User: How can a minibinder grip a site that mixes greasy helix faces, an exposed strand edge and scattered charges? The target is a DUF721 domain-containing protein from Spirochaetota.

Target: MASDKKPRLSKSDDPLHGKDVLDIVLKTLDVDLGEPRYGLAASWAEIVGPELYLHVKVVDIQHESLVLRADHPSWANLVLLQKKRIIKAIQNRYPSLGITTLHVLGA

Starting binder: SKEEIKKELKEREVTEKDLEEIFNELAKDPELQDLFNQPLLARIAKRRARRAFGIFRKYSPPSLKRSKEERKKEFREILYQLFKKQVKALKANQ

Folding the sequences together gives this model.
Amino acid sequence: MASDKKPRLSKSDDPLHGKDVLDIVLKTLDVDLGEPRYGLAASWAEIVGPELYLHVKVVDIQHESLVLRADHPSWANLVLLQKKRIIKAIQNRYPSLGITTLHVLGA
Amino acid sequence: SKEEIKKELKEREVTEKDLEEIFNELAKDPELQDLFNQPLLARIAKRRARRAFGIFRKYSPPSLKRSKEERKKEFREILYQLFKKQVKALKANQ
């Protein structure tokens, strides 16, 4: 295995060095800039407003559903009252996420 | 013997228990807290760590030239660099 040459990936049983494995990991897992999930996390306060932000956290994205957790049922109800506004804001700003629904988990 | 070599290589493998221990330790690293204090991003990081574990075992299987501890240290570094890149991506979106 020659580390100063571009090794062929795949067909060999030869172990790769840690730097080569890291390169594969980074390429495979798509951790480059422009990741919309990180943008959504960074903008959540703007989308829902400072009041809801303190009580409703984004915990997952499952297919087309944004999964939220509220720290109290009253905050869950309040965010659901704003469901259409929140979904529209997400769709306008992060269309590639394909978010069409909210699911709010109870605390 | 052939059986002794197979047994030794198996004992040198980085396991799922090792993955969990390494992940939990890195999740407490002060430099990575921007990632792990947000539930969505922590969940994404956990999924990526699991996939990185599979890639590591596929492309860097155990050998007689490396101890288990050397391989664990290498995998820990891979996860650390992966998470550092995710922190950079988060800050670029803020």

Advisor: It has to cover nonpolar surface while giving buried polar groups a partner. Every structure and effect here is computed, and none has experimental confirmation. Mutations carry forward only when a variant beats the best design so far. Residues are the binder's unless marked as the target's.

User: Following R43H+I78Y+N93S, how does predicted binding compare with the start?

Advisor: It is far worse, and the binder cannot be placed reliably. Originally, R43 forms a salt bridge with target D60, I78 rests on target V21, L22 and V25, and N93 meets target Y38 and G39. Lost charge or crowding by tyrosine could be responsible.

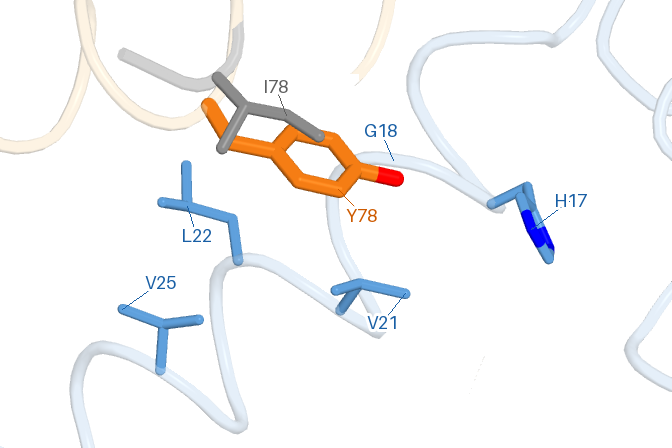
I78Y near target V21, L22 and V25, with the old side chain gray, the new one orange and target residues blue. Only one of the repeated predictions is pictured each time, with dashes for its possible hydrogen bonds; the description keeps to bonds found in a majority of the models.

User: Does R48A+L82Q+L90V make it bind better?

Advisor: No, predicted binding falls sharply, with no trustworthy arrangement. Alanine cannot make R48's hydrogen bond to target Y38, and glutamine puts a polar group where L82 covers target V25 and L29. Either may hurt.

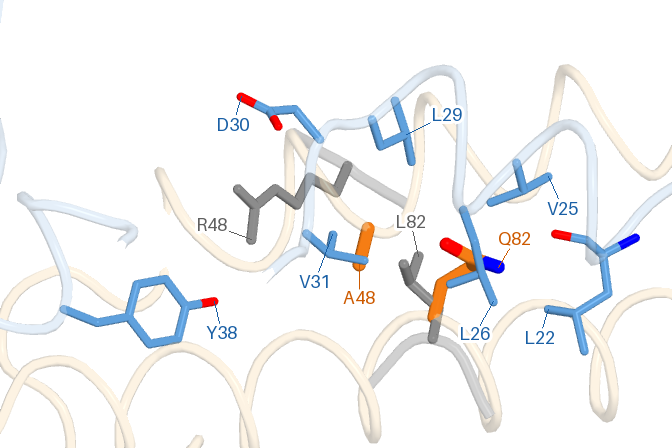
R48A+L82Q laid onto the earlier pose, near target V25, L29 and Y38.

User: Which direction does affinity move with I55T+L90V?

Advisor: Predicted affinity stays about level. T55 keeps I55's contacts with target I24 and V25 but loses target T28, which suggests some tolerance for a smaller side chain. Position 90 remains peripheral.

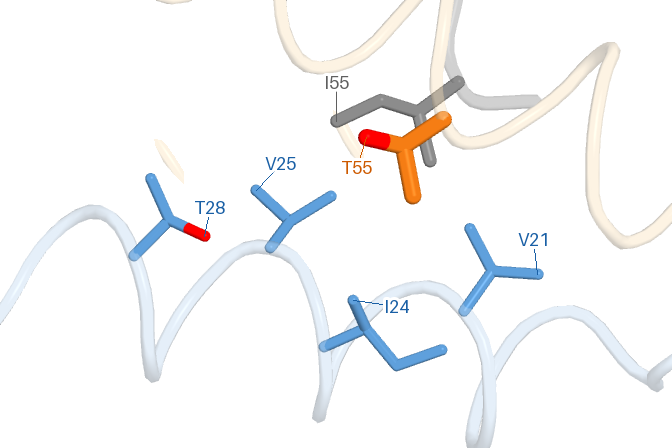
I55T near target I24, V25 and T28.

User: Does the I44L+Q86Y variant hold on more tightly?

Advisor: Seemingly not; its modelled grip is similar. L44 keeps target R37 and adds target Y38. Y86 loses glutamine's hydrogen bond to target Y38 and trades target V31 for target L33, so gains and losses may cancel.

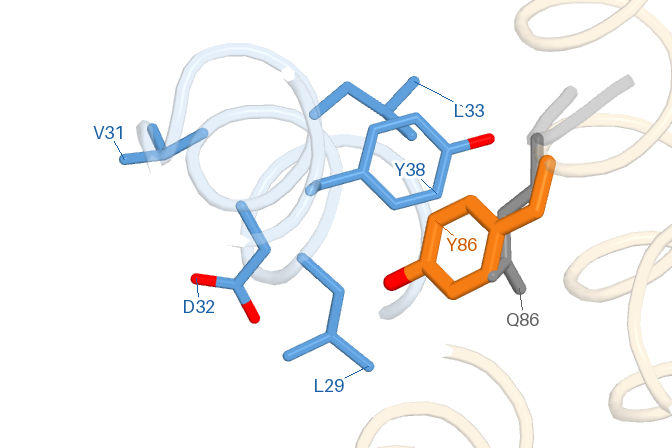
Q86Y near target V31, L33 and Y38.

User: Up, down or flat: how does I78T+L82W+K85R affect binding?

Advisor: Up, in the prediction, making this the best design so far. The binder shifts, and position 78 moves to target L26. W82 keeps target L29, leaves target V25 and hydrogen-bonds to target D30. Position 85 swaps packing on target V31 for a salt bridge with that same aspartate. Engaging it plausibly helps, though no mutation is isolated.

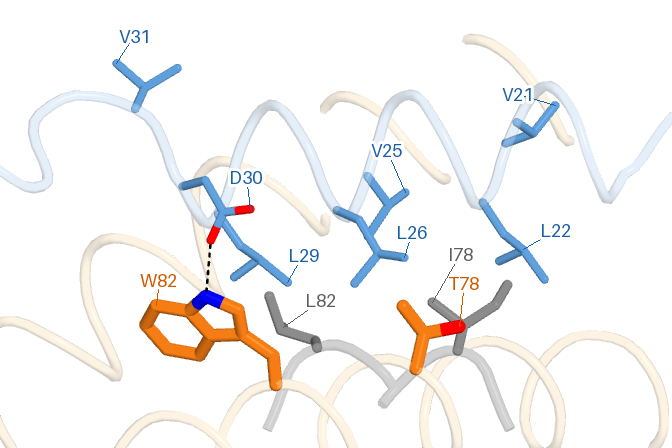
I78T+L82W near target L26, L29 and D30.

User: How does I44L+S63G+W82L compare with that new best?

Advisor: It is predicted to bind worse. In a shifted pose, L82 regains target V25 but loses the bond to target D30, and L44 lacks isoleucine's contact with target Y38. Position 63 has no steady contact either way, and the blame cannot be divided.

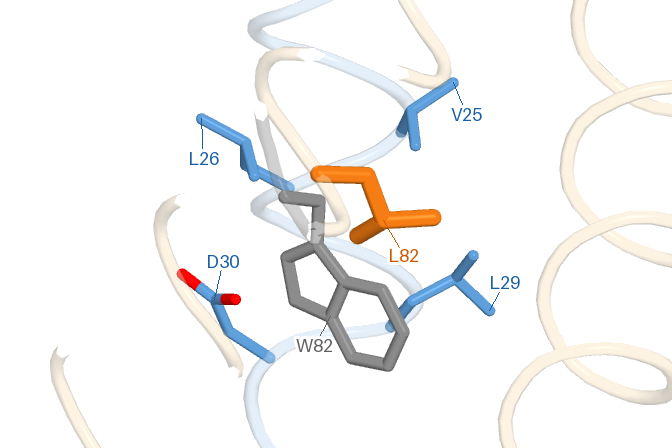
W82L near target V25, L29 and D30.

User: Does L40P+Y59H+P61A improve binding?

Advisor: No, computed binding is far weaker. L40 nestles among target A41, V58, D60 and I61, pairing its backbone with target V58. P40 reaches only target A42; proline lacks an amide hydrogen, which may explain the lost pairing. H59 keeps target V21, and A61 merely grazes the target.

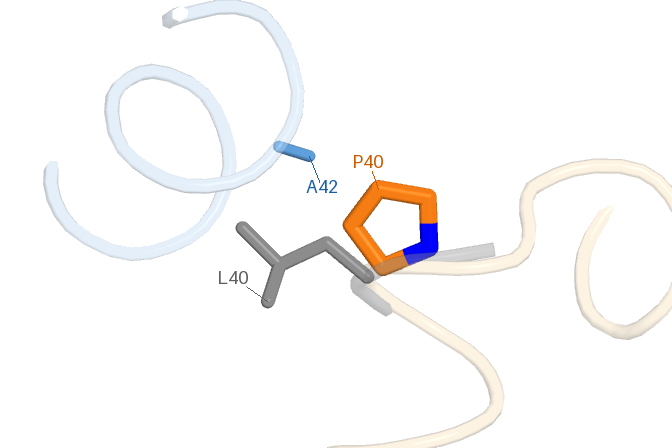
L40P near target A42, with the old binder laid onto the new pose.

User: Where does affinity go with L41M+S60T+P61M?

Advisor: Steeply downward, as modelled. M41 keeps target Y38 and A41 but loses target A42. T60 gains packing on target G18 and V21, and M61 on target K11. The binder shifts, and these contacts do not readily explain so large a drop.

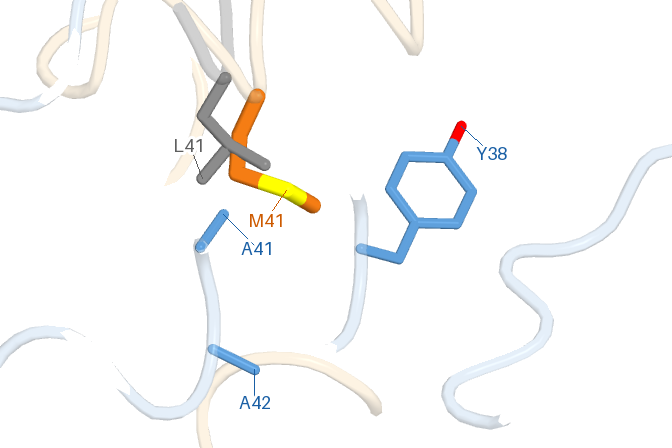
L41M near target Y38, A41 and A42.

User: Does Q38I+R48Y grip more tightly?

Advisor: Seemingly not; its predicted grip loosens greatly. R48 bonds to the backbone of target D32 and pairs with target E35, whereas Y48 only lies against target V31. Position 38 moves from target Y53 to target A41 as the pose shifts. Either mutation, or their combination, could be responsible.

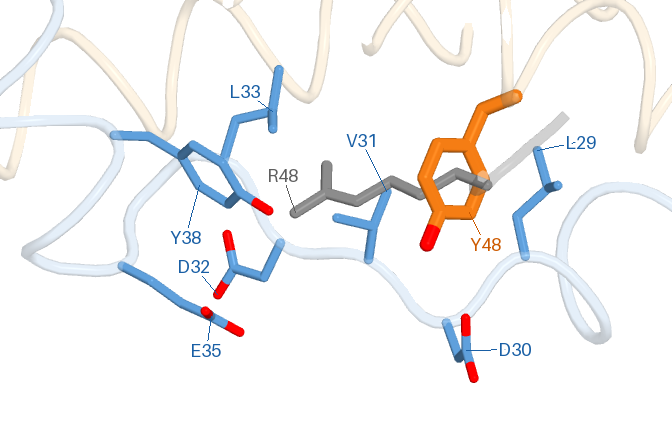
R48Y near target V31, D32 and E35.

User: Up, down or flat for A49Y+R51S+S63F+W82M?

Advisor: Far down, by prediction. M82 touches target V25 in place of tryptophan's partners, target L29 and D30. Position 51 moves from target T28 to target L29, and F63 reaches target P15. Y49 finds no steady partner, so its bulk may simply disturb the binder's helices.

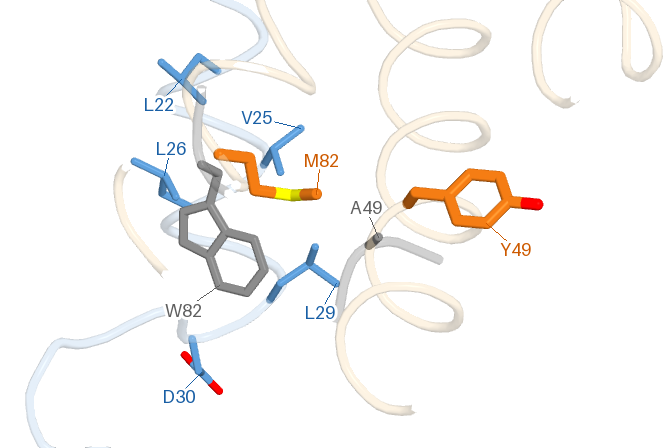
W82M+A49Y near target V25, L29 and D30.

User: Following D34H+F56Y+E74R, how does it compare with the best design so far?

Advisor: It is expected to bind comparably. Y56 keeps target L22 and exchanges target V25 for target G18, suggesting that either aromatic ring can serve. Positions 34 and 74 only brush the target before and after.

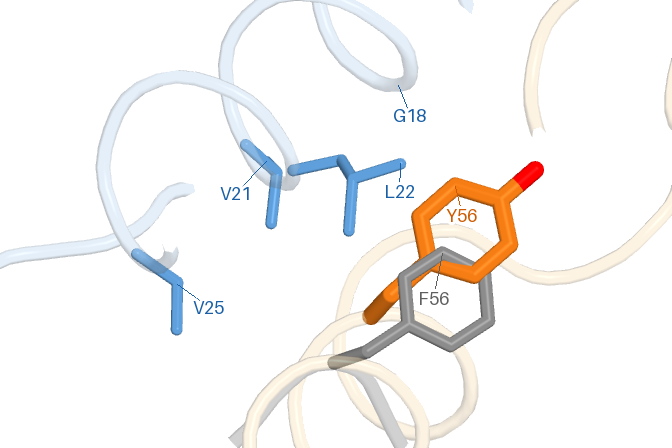
F56Y near target G18, L22 and V25.

User: Does R51K+I55L+E70H+Q86I bind better?

Advisor: No, predicted binding is much worse. K51 loses target T28, position 55 slides from target I24 to target T28, and position 70 stays out of contact. I86 meets target V31 but drops the hydrogen bond to target Y38. The earlier Q86Y variant tolerates losing that bond, so it is probably not the whole explanation.

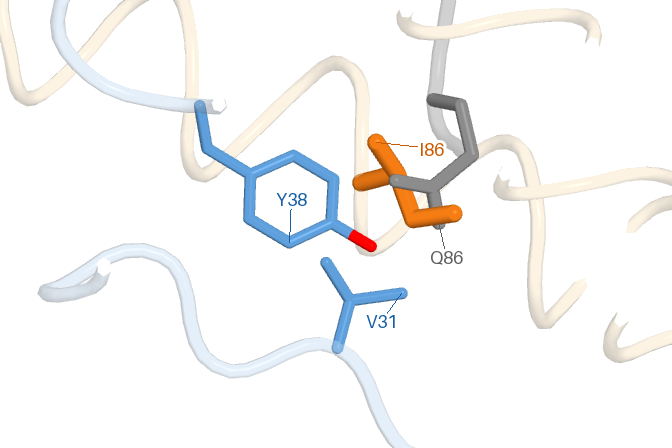
Q86I near target V31 and Y38.

User: Which way does affinity move with P39A+L40V+Q94V?

Advisor: Sharply downward in the prediction, leaving the placement uncertain. Beforehand, P39 rests on target K57 and V59 beside L40's backbone bond to target V58, while Q94 is marginal. Smaller side chains at 39 and 40 may support that strand contact poorly.

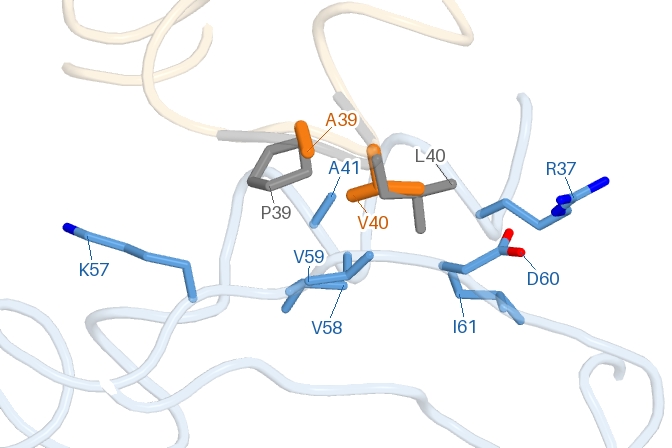
L40V+P39A near target K57, V58 and V59.

User: Does N37K+R48Y+E74D+W82L hold on more tightly?

Advisor: Seemingly yes; its modelled grip improves, and it becomes the best design so far. The pose shifts. Y48 exchanges arginine's polar bonds for packing on target L29 and V31, and L82 leaves target D30 to cover target L26 and L29. Where E74 hardly engages, D74 meets target H17 and bonds to the backbone of target G18. K37 has no steady partner. R48Y and W82L each appear in losing variants too, so their value seems to depend on context.

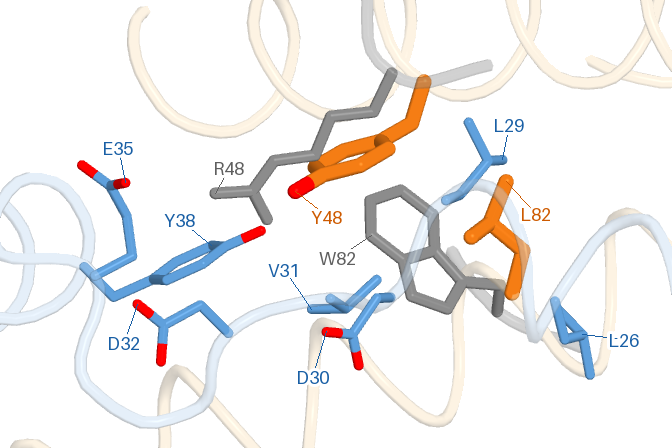
R48Y+W82L near target L26, L29 and V31.

User: Up, down or flat with F56A+E77H+A92Q+N93D?

Advisor: Down, by a large predicted margin. A56 only skims target V21, which F56 covers, and D93 loses asparagine's bond to the backbone of target L33. Y59 and S60 also lose their bonds to target L16. Positions 77 and 92 are marginal, so 56 and 93 are likelier causes.

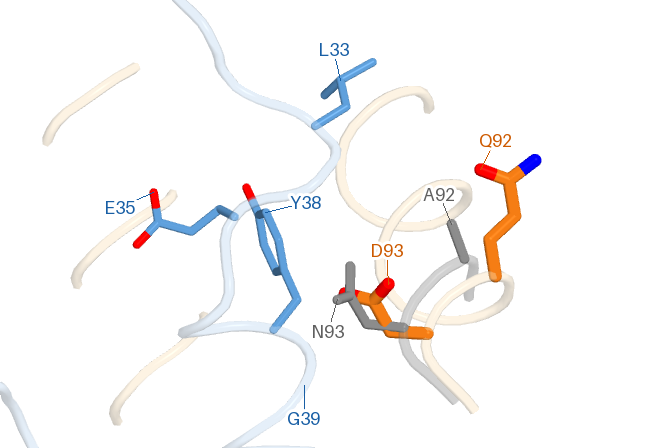
N93D+A92Q near target L33, Y38 and G39.

User: How does R43Y+I44T+P61L compare with the best design so far?

Advisor: It is predicted to bind far worse. Y43 still touches target D60 but cannot form a salt bridge, T44 loses target Y38, and L61 leaves target P15. Together with the R43H variant, this suggests that positive charge at 43 matters.

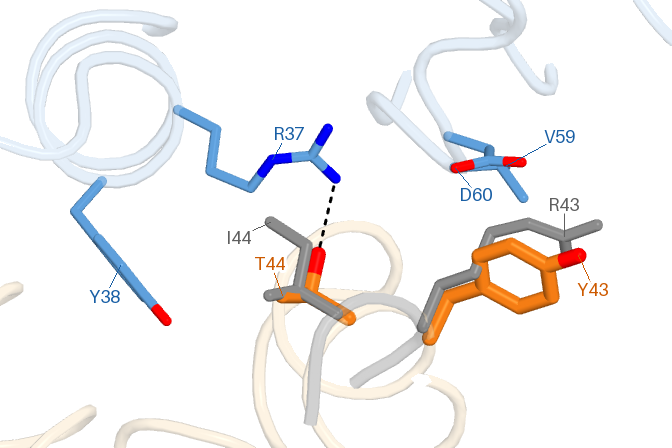
R43Y+I44T near target R37, Y38 and D60.

User: Does Q38R+R47M+L90K improve binding?

Advisor: No, computed binding drops steeply, and no dependable pose emerges. Beforehand, Q38 bonds to the backbone of target A41, and L90 leans on target Y38. New charges there may outweigh any relief from removing R47's charge near target R37.

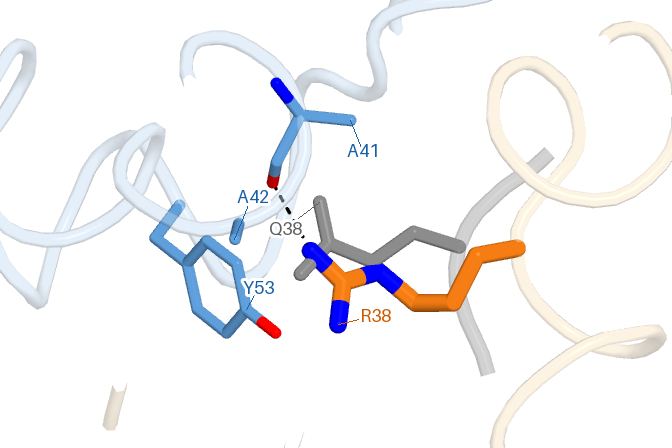
Q38R near target A41, A42 and Y53.

User: Which direction does affinity take with L40Q+A89Y?

Advisor: Far downward, as predicted. Q40 keeps the backbone bond to target V58 but loses target V59 and D60 while gaining target A41. Y89 retains alanine's contacts and adds a bond to the backbone of target L33. Leucine's nonpolar shape may therefore matter beyond backbone pairing, though tyrosine's bulk could also hurt.

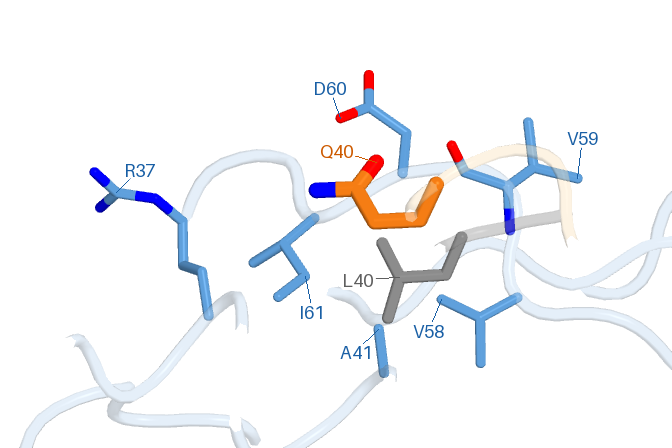
L40Q near target V58, V59 and D60.

User: Up, down or flat for D34L+Q86M?

Advisor: Up, in the prediction, and both mutations are kept. L34 settles on target A42, where aspartate has no steady contact. M86 gives up target Y38, keeps target V31 and adds target L33. Nearby, Q38 gains a bond to the backbone of target V58. Better nonpolar coverage plausibly helps, but neither mutation earns sole credit.

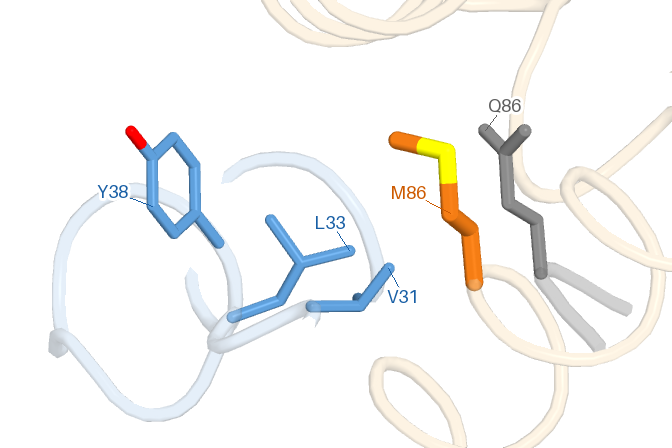
Q86M near target V31, L33 and Y38.

User: Which design is best overall?

Advisor: The one carrying D34L+N37K+R48Y+E74D+I78T+K85R+Q86M, with position 82 back to leucine. It is predicted to bind far better than the start, with a confidently modelled interface.

Final binder: SKEEIKKELKEREVTEKDLEEIFNELAKDPELQLLFKQPLLARIAKRYARRAFGIFRKYSPPSLKRSKEERKKDFRETLYQLFKRMVKALKANQ

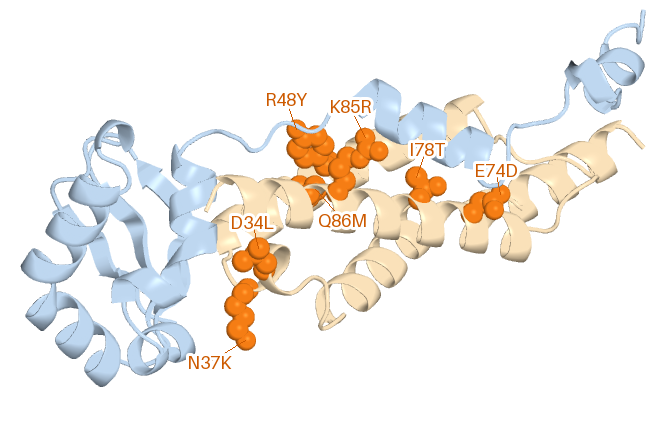
The final complex, with the target pale blue, the binder pale orange and side chains that differ from the start as orange spheres.

User: What does this target want from a binder?

Advisor: Mutations come in groups, so each preference is an inference. At the target's strand edge, the predictions favor P39 and L40 for packing and backbone pairing with target V58, plus a positive R43 facing target D60. Beside them, Q38 supplies a neutral hydrogen-bonding group, while L34 and L41 cover target A42.

Along the target's greasy stretch from V21 to L33, they favor an aromatic ring at 56 and nonpolar packing from Y48, L82 and M86 in combination, flanked by D74 and N93 bonding to target backbone.

They disfavor variants that replace L40, remove the charge at 43, shrink 56 to alanine, put glutamine at 82 or add positive charge at 38 and 90.